Shaping a minibinder for a RinA family phage regulator

The target, a RinA family phage transcriptional regulator from Halobacteroidaceae: MRQVEKVLYAYRDLKRASKRLRRRACTINDGIKSGYKAADIIPGRLSAVCYGGGQQENSAVIKDELLRIANKADELRKKVREDIEELKEEDPEFGEEMAIVIELKYFKKYKNKMIERKLLISERTLYRRRNNALEFLEKKELHLLCGEIMSLI

The starting binder, 63 residues long: MSEEERERDERLHAEFKEIRQMIDALIAELLARSSSPETRARIKALGRDATRALIALADEVIQ

Folding the sequences together gives this model.
Amino acid sequence: MRQVEKVLYAYRDLKRASKRLRRRACTINDGIKSGYKAADIIPGRLSAVCYGGGQQENSAVIKDELLRIANKADELRKKVREDIEELKEEDPEFGEEMAIVIELKYFKKYKNKMIERKLLISERTLYRRRNNALEFLEKKELHLLCGEIMSLI
Amino acid sequence: MSEEERERDERLHAEFKEIRQMIDALIAELLARSSSPETRARIKALGRDATRALIALADEVIQ
């Protein structure tokens, strides 16, 4: 599988991870999670004993780290979306359809036959649309994000 | 879904696919006969609009 395809398939996982991390940060912000789960977020770190306001300080540190990771996932998702929008401008004739193919294939995970049926196109036309879209996205260097994206999900 | 409904849906899908092919062929012919950048842009927009409408209609009629 091409690296750019791995990035596109991971888009939904990045969205899910961001939402989960933000939900956890919200729960910790309510102060009910002070001191627990440090090991879930900061590997090798033991829970610090809270001294005075230390429980609130530990919660703030954990919340900030959860939000930092969620923000990074959202930045990567934004880059994916921006490159797809540029694809539409690059090819005035077929760019919109190429973007739809990427959405159906990688974000909605439709089988090829279903995409052909939905867009009323042949197998060969689907192959050309998908391949042209992937080549454009590789020119935008989207595939270089693969390592960073996989580390987050 | 009944077998009759499945067969009707397959026939309708094949009809819509043929219409898509005719639209694509017409757009290609119109582009081959035009050198004006403005006219070519209008032909491409027509193709996108016609294709979008056809797909939406197929979705409504078959579903």
């Amino acid at each position: 599988m091409r690296q750019v395809e791995k990035v596109l398939y991971a888009y939904r996982d990045l969205k899910r991870a961001s939402k989960r991390l933000r939900r956890r940060a919200c729960t910790i912000n309510d102060g009910i999670k002070s001191g627990y789960k440090a090991a879930d977020i900061i590997p090798g770190r033991l829970s610090a004993v809270c001294y005075g306001g230390g429980q609130q300080e530990n919660s703030a540190v954990i919340k900030d780290e959860l939000l930092r990771i969620a923000n990074k996932a959202d930045e990567l998702r934004k880059k994916v979306r921006e490159d797809i929008e540029e694809l539409k401008e690059e090819d005035p004739e077929f760019g919109e359809e190429m973007a739809i193919v990427i959405e159906l294939k990688y974000f909605k995970k439709y089988k090829n036959k279903m995409i052909e049926r939905k867009l009323l196109i042949s197998e060969r036309t689907l192959y050309r649309r998908r391949n042209n879209a992937l080549e454009f996205l590789e020119k935008k260097e989207l595939h270089l994000l693969c390592g960073e994206i996989m580390s987050l999900i | 879904m009944s077998e009759e409904e499945r067969e009707r849906d397959e026939r309708l899908h094949a009809e819509f696919k043929e219409i898509r092919q005719m639209i694509d062929a017409l757009i290609a012919e119109l582009l081959a006969r035009s050198s004006s950048p403005e006219t070519r842009a209008r032909i491409k927009a027509l193709g996108r609009d016609a294709t979008r409408a056809l797909i939406a209609l197929a979705d409504e009629v078959i579903q």

The site centred on the target's Leu120, in a loop that continues through Ile121 and Ser122. Arg117, Lys118 and Leu119 preceded it in a helix, and the site also took in Pro92, Glu93, Glu96, Glu97 and Arg129. The binder met this surface with two helices. Every structure and binding effect described here was computed, not measured. Each step mutated the template, meaning the best design up to that point.

The first step put leucine in place of the binder's Phe16 and valine in place of Lys17, and predicted binding worsened sharply. Leu16 still lay against the target's Leu120, while position 17 traded Ser122 for Leu120. The binder's salt bridges from Glu10 to Arg117 and from Asp59 to Lys118 disappeared, as did the contact of its Lys44 with Glu93. The smaller side chains may have let the binder shift, but neither could be blamed alone.

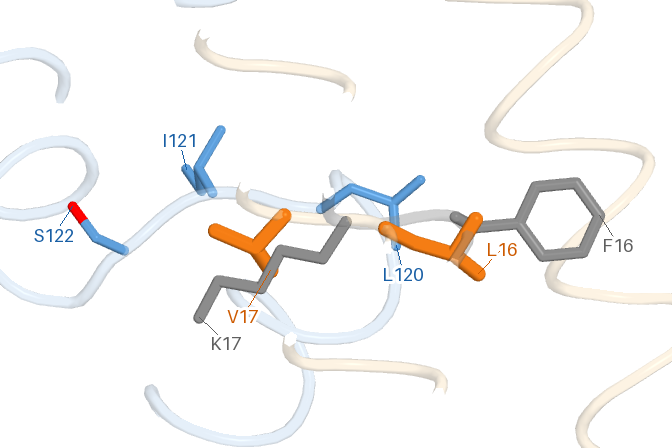
Leucine at 16 and valine at 17 near the target's Leu120, Ile121 and Ser122, with old side chains gray, new ones orange and target residues blue. These views use one predicted model apiece and draw its polar contacts as dashes; the text goes by what most predictions agree on, which may be fewer bonds.

After leucine went in place of the binder's Arg20, predicted affinity stood far below the template's. On the first helix, the arginine had formed a salt bridge with the target's Glu97, hydrogen bonded to the backbone of Leu119 and rested against Leu120, despite the like charge of Arg129 nearby. The variant could not be placed reliably on the target. Leucine offers only a greasy surface, so the lost polar bonds probably mattered.

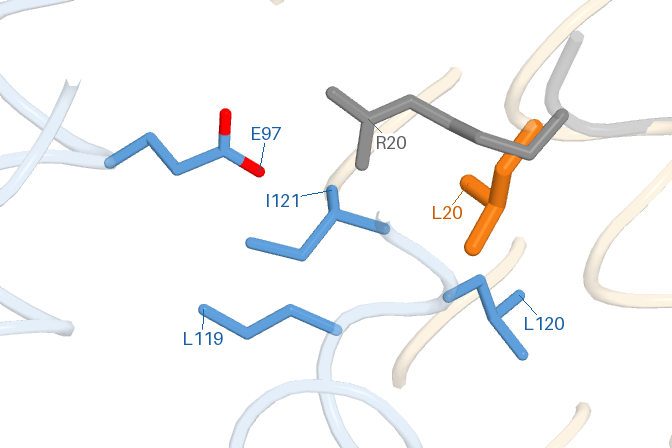
Leucine at 20, overlaid on the template's pose, near the target's Glu97, Leu119 and Leu120.

With methionine in place of Lys44, on the second helix, the binder showed a predicted gain in affinity. Lysine had leaned on the target's Glu93 without forming a salt bridge. Methionine kept that contact and reached Pro92 as well, plausibly because a flexible, uncharged chain suits the nonpolar proline ring. This design became the template.

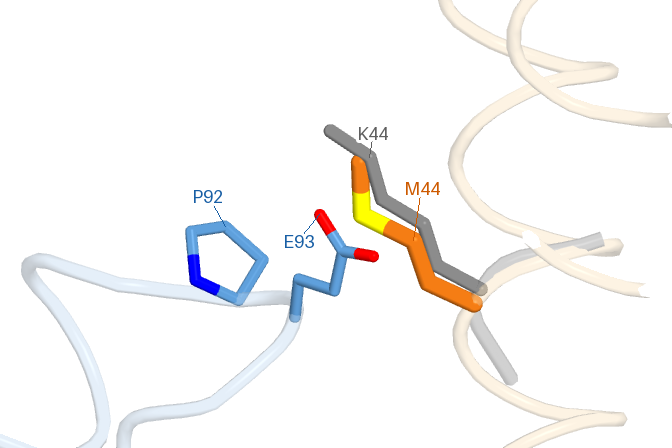
Methionine at 44 beside the target's Pro92 and Glu93.

Once aspartate was introduced in place of Glu10 and valine in place of Arg20, the design became a much weaker binder in the prediction. No dependable pose remained to show whether the shorter acid could still reach the target's Arg117. Valine cannot supply arginine's bonds, which may have been reason enough.

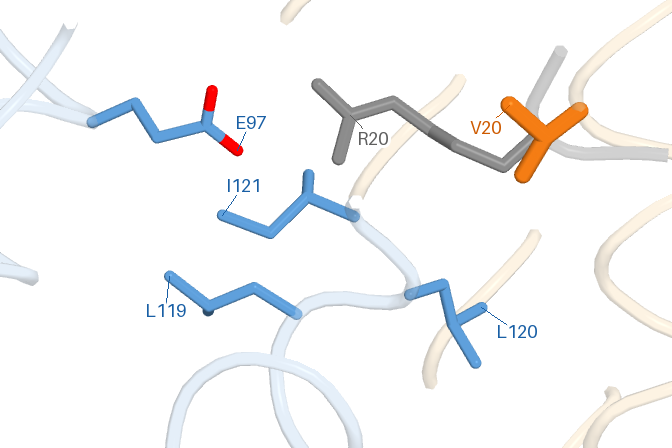
Valine at 20, overlaid on the template's pose, near the target's Glu97, Leu119 and Leu120.

Modelled binding with isoleucine in place of Phe16 and asparagine in place of Arg48 worsened greatly. Isoleucine still touched the target's Leu120, and asparagine kept the hydrogen bond to the Pro92 backbone but lost arginine's contact with Glu96. Elsewhere, the binder's His13 gained Leu120 and its Lys17 left Ser122. Both steps that removed Phe16 had fared badly, hinting that its broad ring mattered, though each included another mutation.

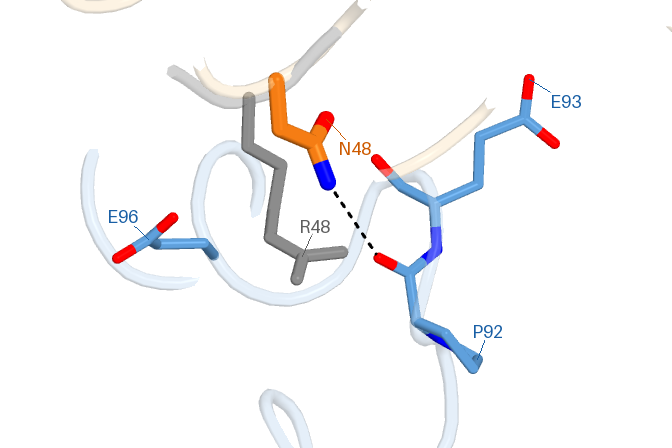
Asparagine at 48 with the target's Pro92, Glu93 and Glu96.

Computed affinity after asparagine in place of Arg20 and glutamine in place of Leu31 stood far below the template's. The binder's Leu31 had only grazed the target's Glu93, and the variant had no trustworthy pose. Asparagine can donate hydrogen bonds, but it lacks arginine's reach and charge, making position 20 the likelier cause.

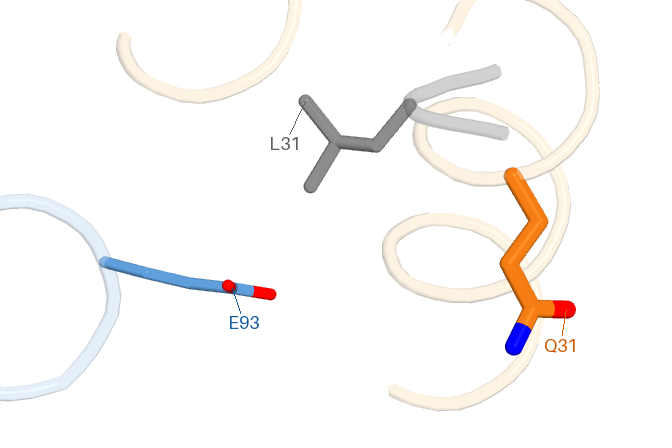
Glutamine at 31, overlaid on the template's pose, near the target's Glu93.

Given glutamate in place of Met44 and leucine in place of Ile55, the binder showed a large predicted loss in affinity. On the second helix, Ile55 had nestled against the target's Leu119 and Leu120, and now the complex could not be modelled with confidence. An acid beside the target's Glu93 could be repelled, although the two mutations were not separated.

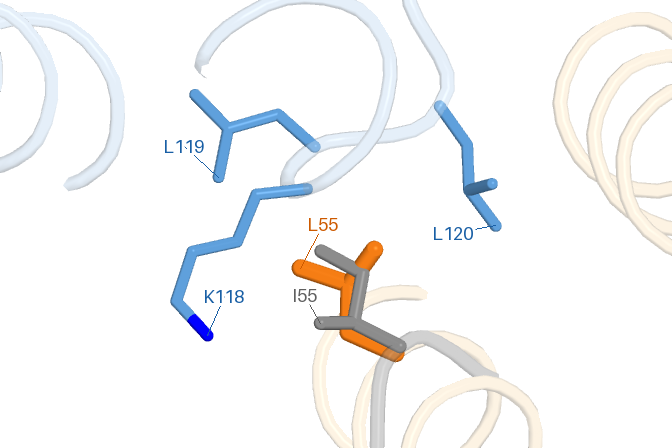
Leucine at 55 with the target's Lys118, Leu119 and Leu120.

Once threonine stood in place of Ser2, the design was predicted to bind neither more tightly nor more weakly. This position, in the loop at the binder's start, made no lasting contact with the target in either form. The template stayed as it was.

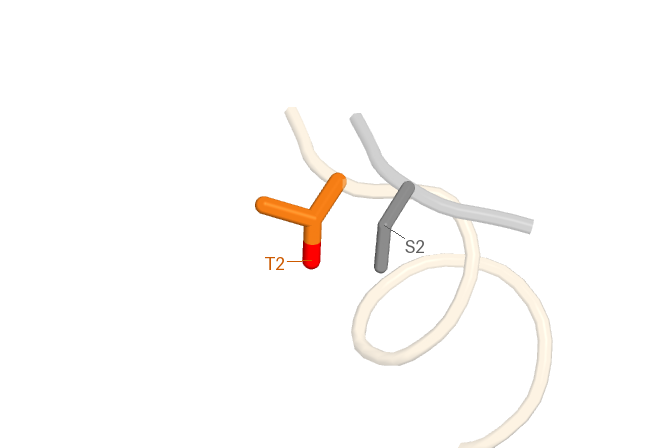
Threonine at 2, with no target residue close enough to draw.

Predicted binding with asparagine in place of Met44 and leucine in place of Ile55 worsened. Asn44 still met the target's Pro92 and Glu93, and Leu55 still met Leu119 and Leu120, but the binder's Ala58 came away from Leu120. A short polar side chain may cover proline less well, or leucine's different branching may fit less snugly.

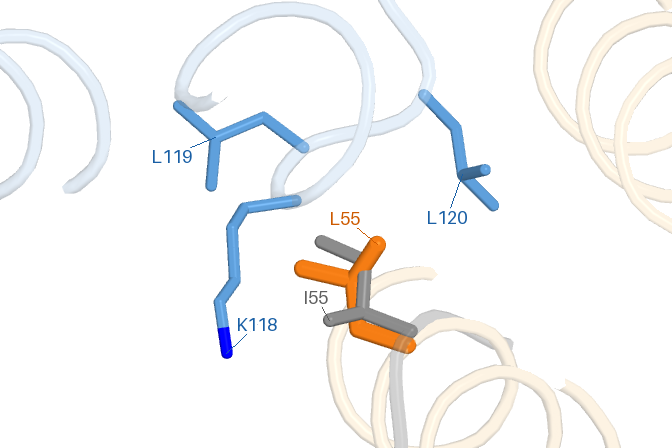
Leucine at 55 beside the target's Lys118, Leu119 and Leu120.

After glutamine in place of His13 and leucine in place of Ile55, expected affinity stood far below the template's. Glutamine kept histidine's contact with the target's Arg117 and added a hydrogen bond to its backbone. Leu55 retained the same partners, and Ala58 again lost Leu120. These contacts did not explain so large a drop. Leu55 was common to three losses, which made it suspect, but it was never tried alone.

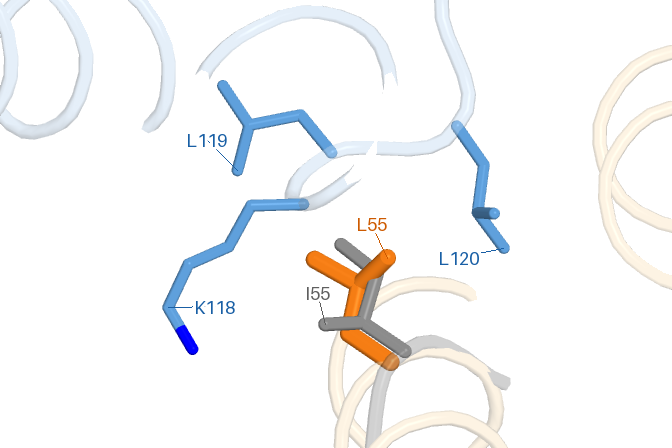
Leucine at 55 next to the target's Lys118, Leu119 and Leu120.

With isoleucine in place of Glu10 and histidine in place of Arg20, the binder showed a steep loss in computed affinity. No reliable pose emerged. Isoleucine cannot form a salt bridge with the target's Arg117, and histidine, shorter than arginine and mostly uncharged, was probably a poor partner for Glu97.

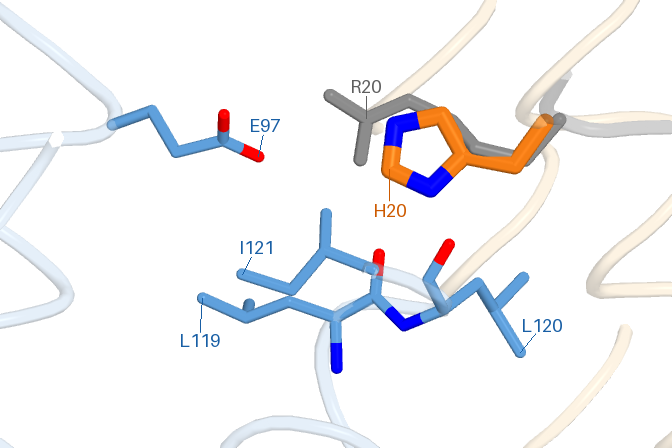
Histidine at 20, overlaid on the template's pose, near the target's Glu97, Leu119 and Leu120.

Once alanine was put in place of Glu10 and arginine in place of Leu31, the design became a weaker predicted binder. Arg31 turned a glancing contact with the target's Glu93 into packing and a salt bridge, while Ala10 gave up the bridge to Arg117. Whatever the new ion pair contributed, it apparently did not make up the difference.

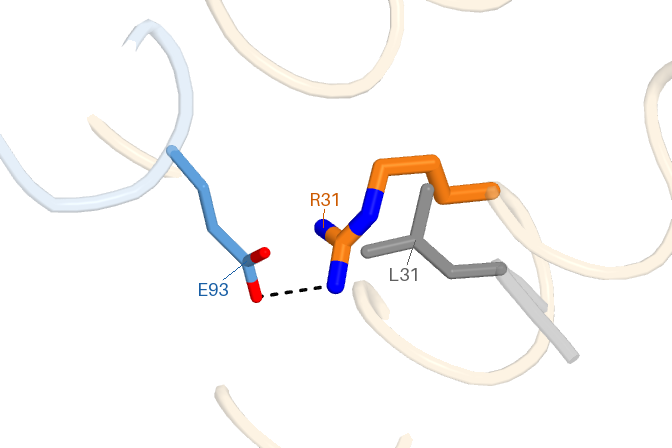
Arginine at 31 beside the target's Glu93.

Modelled binding with tyrosine in place of Glu10 worsened. The salt bridge to the target's Arg117 vanished, and the ring found no stable contact to replace it. As a lone mutation, this suggested that the acid was useful, in keeping with the alanine result.

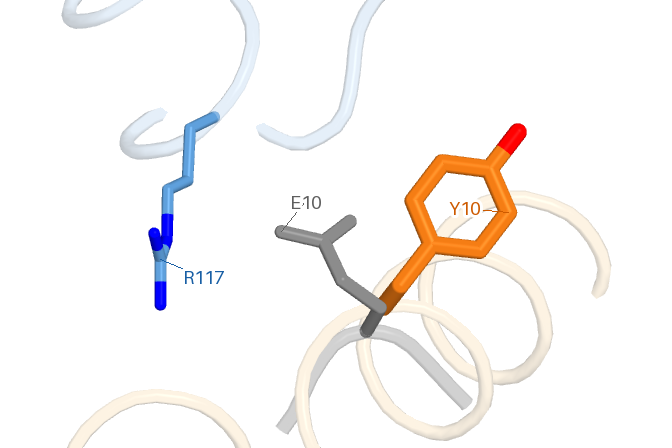
Tyrosine at 10 near the target's Arg117.

Predicted affinity after threonine in place of Ile27 stood about level with the template's. Isoleucine had made no consistent contact, and threonine only brushed the target's Glu93. The binder's Lys17 left Ser122 and its Ala58 left Leu120, so those contacts seemed to count for little by themselves. The mutation was not kept.

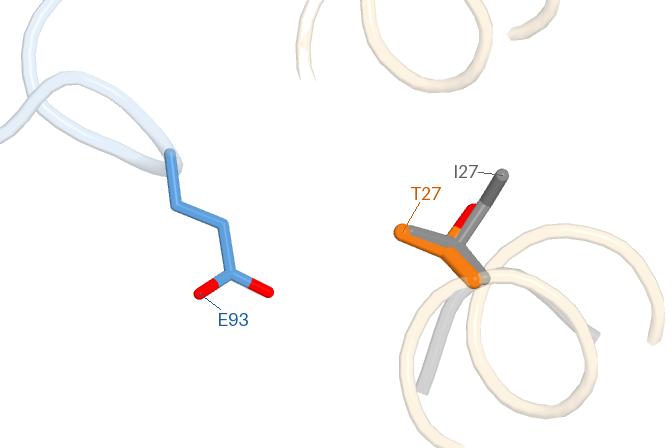
Threonine at 27 near the target's Glu93.

With phenylalanine in place of Lys17 and alanine in place of Arg33, the binder showed a gain in predicted affinity. Lysine had touched only the target's Ser122, whereas the ring spread across Leu120, Ile121 and Ser122, a largely nonpolar stretch suited to it. Position 33 had no regular target contact before or after, so Phe17 was the likelier source of the gain, though it was not tested alone. Both mutations joined the template.

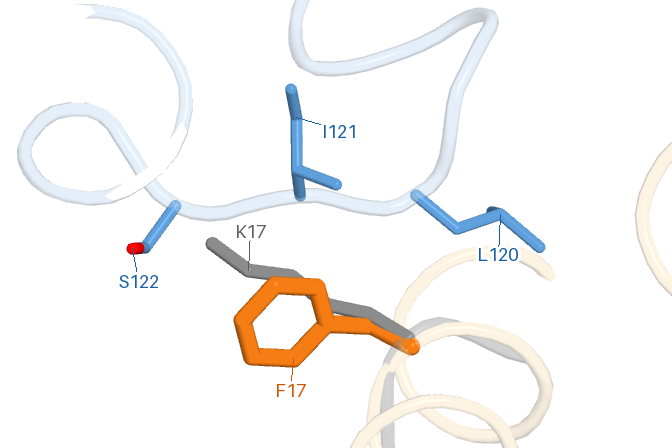
Phenylalanine at 17 against the target's Leu120, Ile121 and Ser122.

Once leucine went in place of Met1 and serine in place of Ala53, the design was neither a tighter nor a weaker binder by prediction. Neither position, one at the chain's tip and one on the second helix, engaged the target steadily in either form. The template was unchanged.

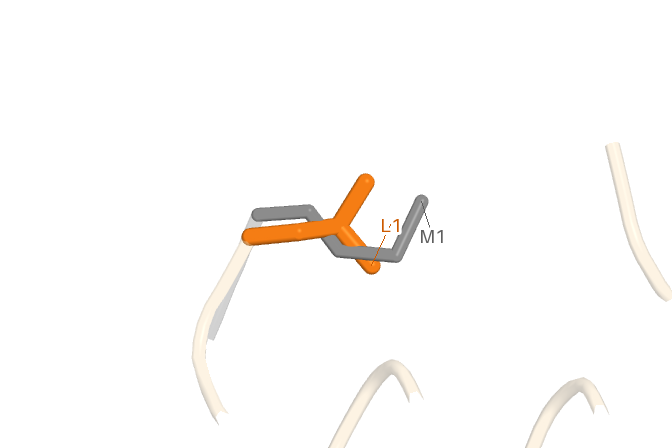
Leucine at 1, with no target residue within drawing range.

Computed binding with phenylalanine in place of Arg20 and aspartate in place of Leu31 worsened severely. As with every other replacement of Arg20, no convincing pose was found. The ring could not supply the bonds to the target's Glu97 and Leu119, and aspartate may have added repulsion near Glu93.

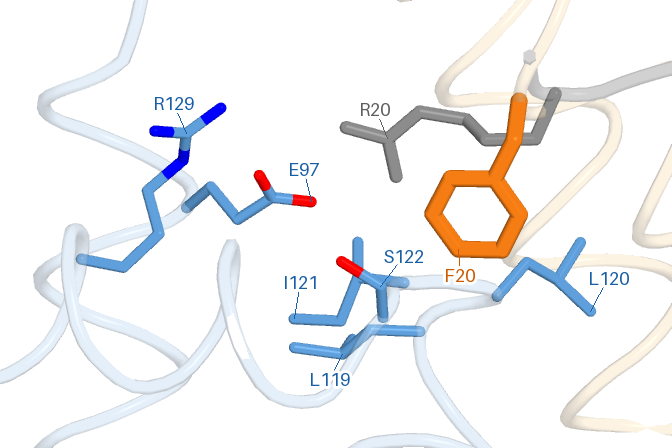
Phenylalanine at 20, overlaid on the template's pose, near the target's Glu97, Leu119, Leu120 and Arg129.

The best design overall carried Phe17, Ala33 and Met44. It had a confidently modelled interface and was predicted to bind better than the start.

Its sequence: MSEEERERDERLHAEFFEIRQMIDALIAELLAASSSPETRARIMALGRDATRALIALADEVIQ

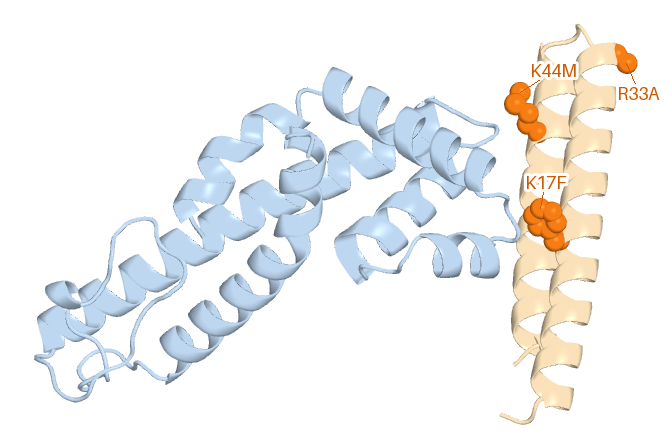
The final complex, with the target pale blue, the binder pale orange and side chains that differ from the start as orange spheres.

The predictions favored a binder that surrounded the target's Leu120 with nonpolar side chains, namely Phe16, Phe17, Leu54 and Ile55, and kept arginine at 20 to bond with Glu97 and the Leu119 backbone. They also favored methionine at 44 against Pro92. Around this core, the binder's His13 lay on Arg117, Arg48 bonded to the Pro92 backbone, and Arg52 and Asp59 paired with Glu96 and Lys118, though none of these was tested alone. Glutamate at 10 seemed worth keeping, even though its bridge to Arg117 was not seen in the final model.

Above all, the predictions argued against replacing Arg20. On the weaker evidence of paired mutations, they also disfavored smaller aliphatic residues at 16, an acid or short amide at 44, and leucine at 55.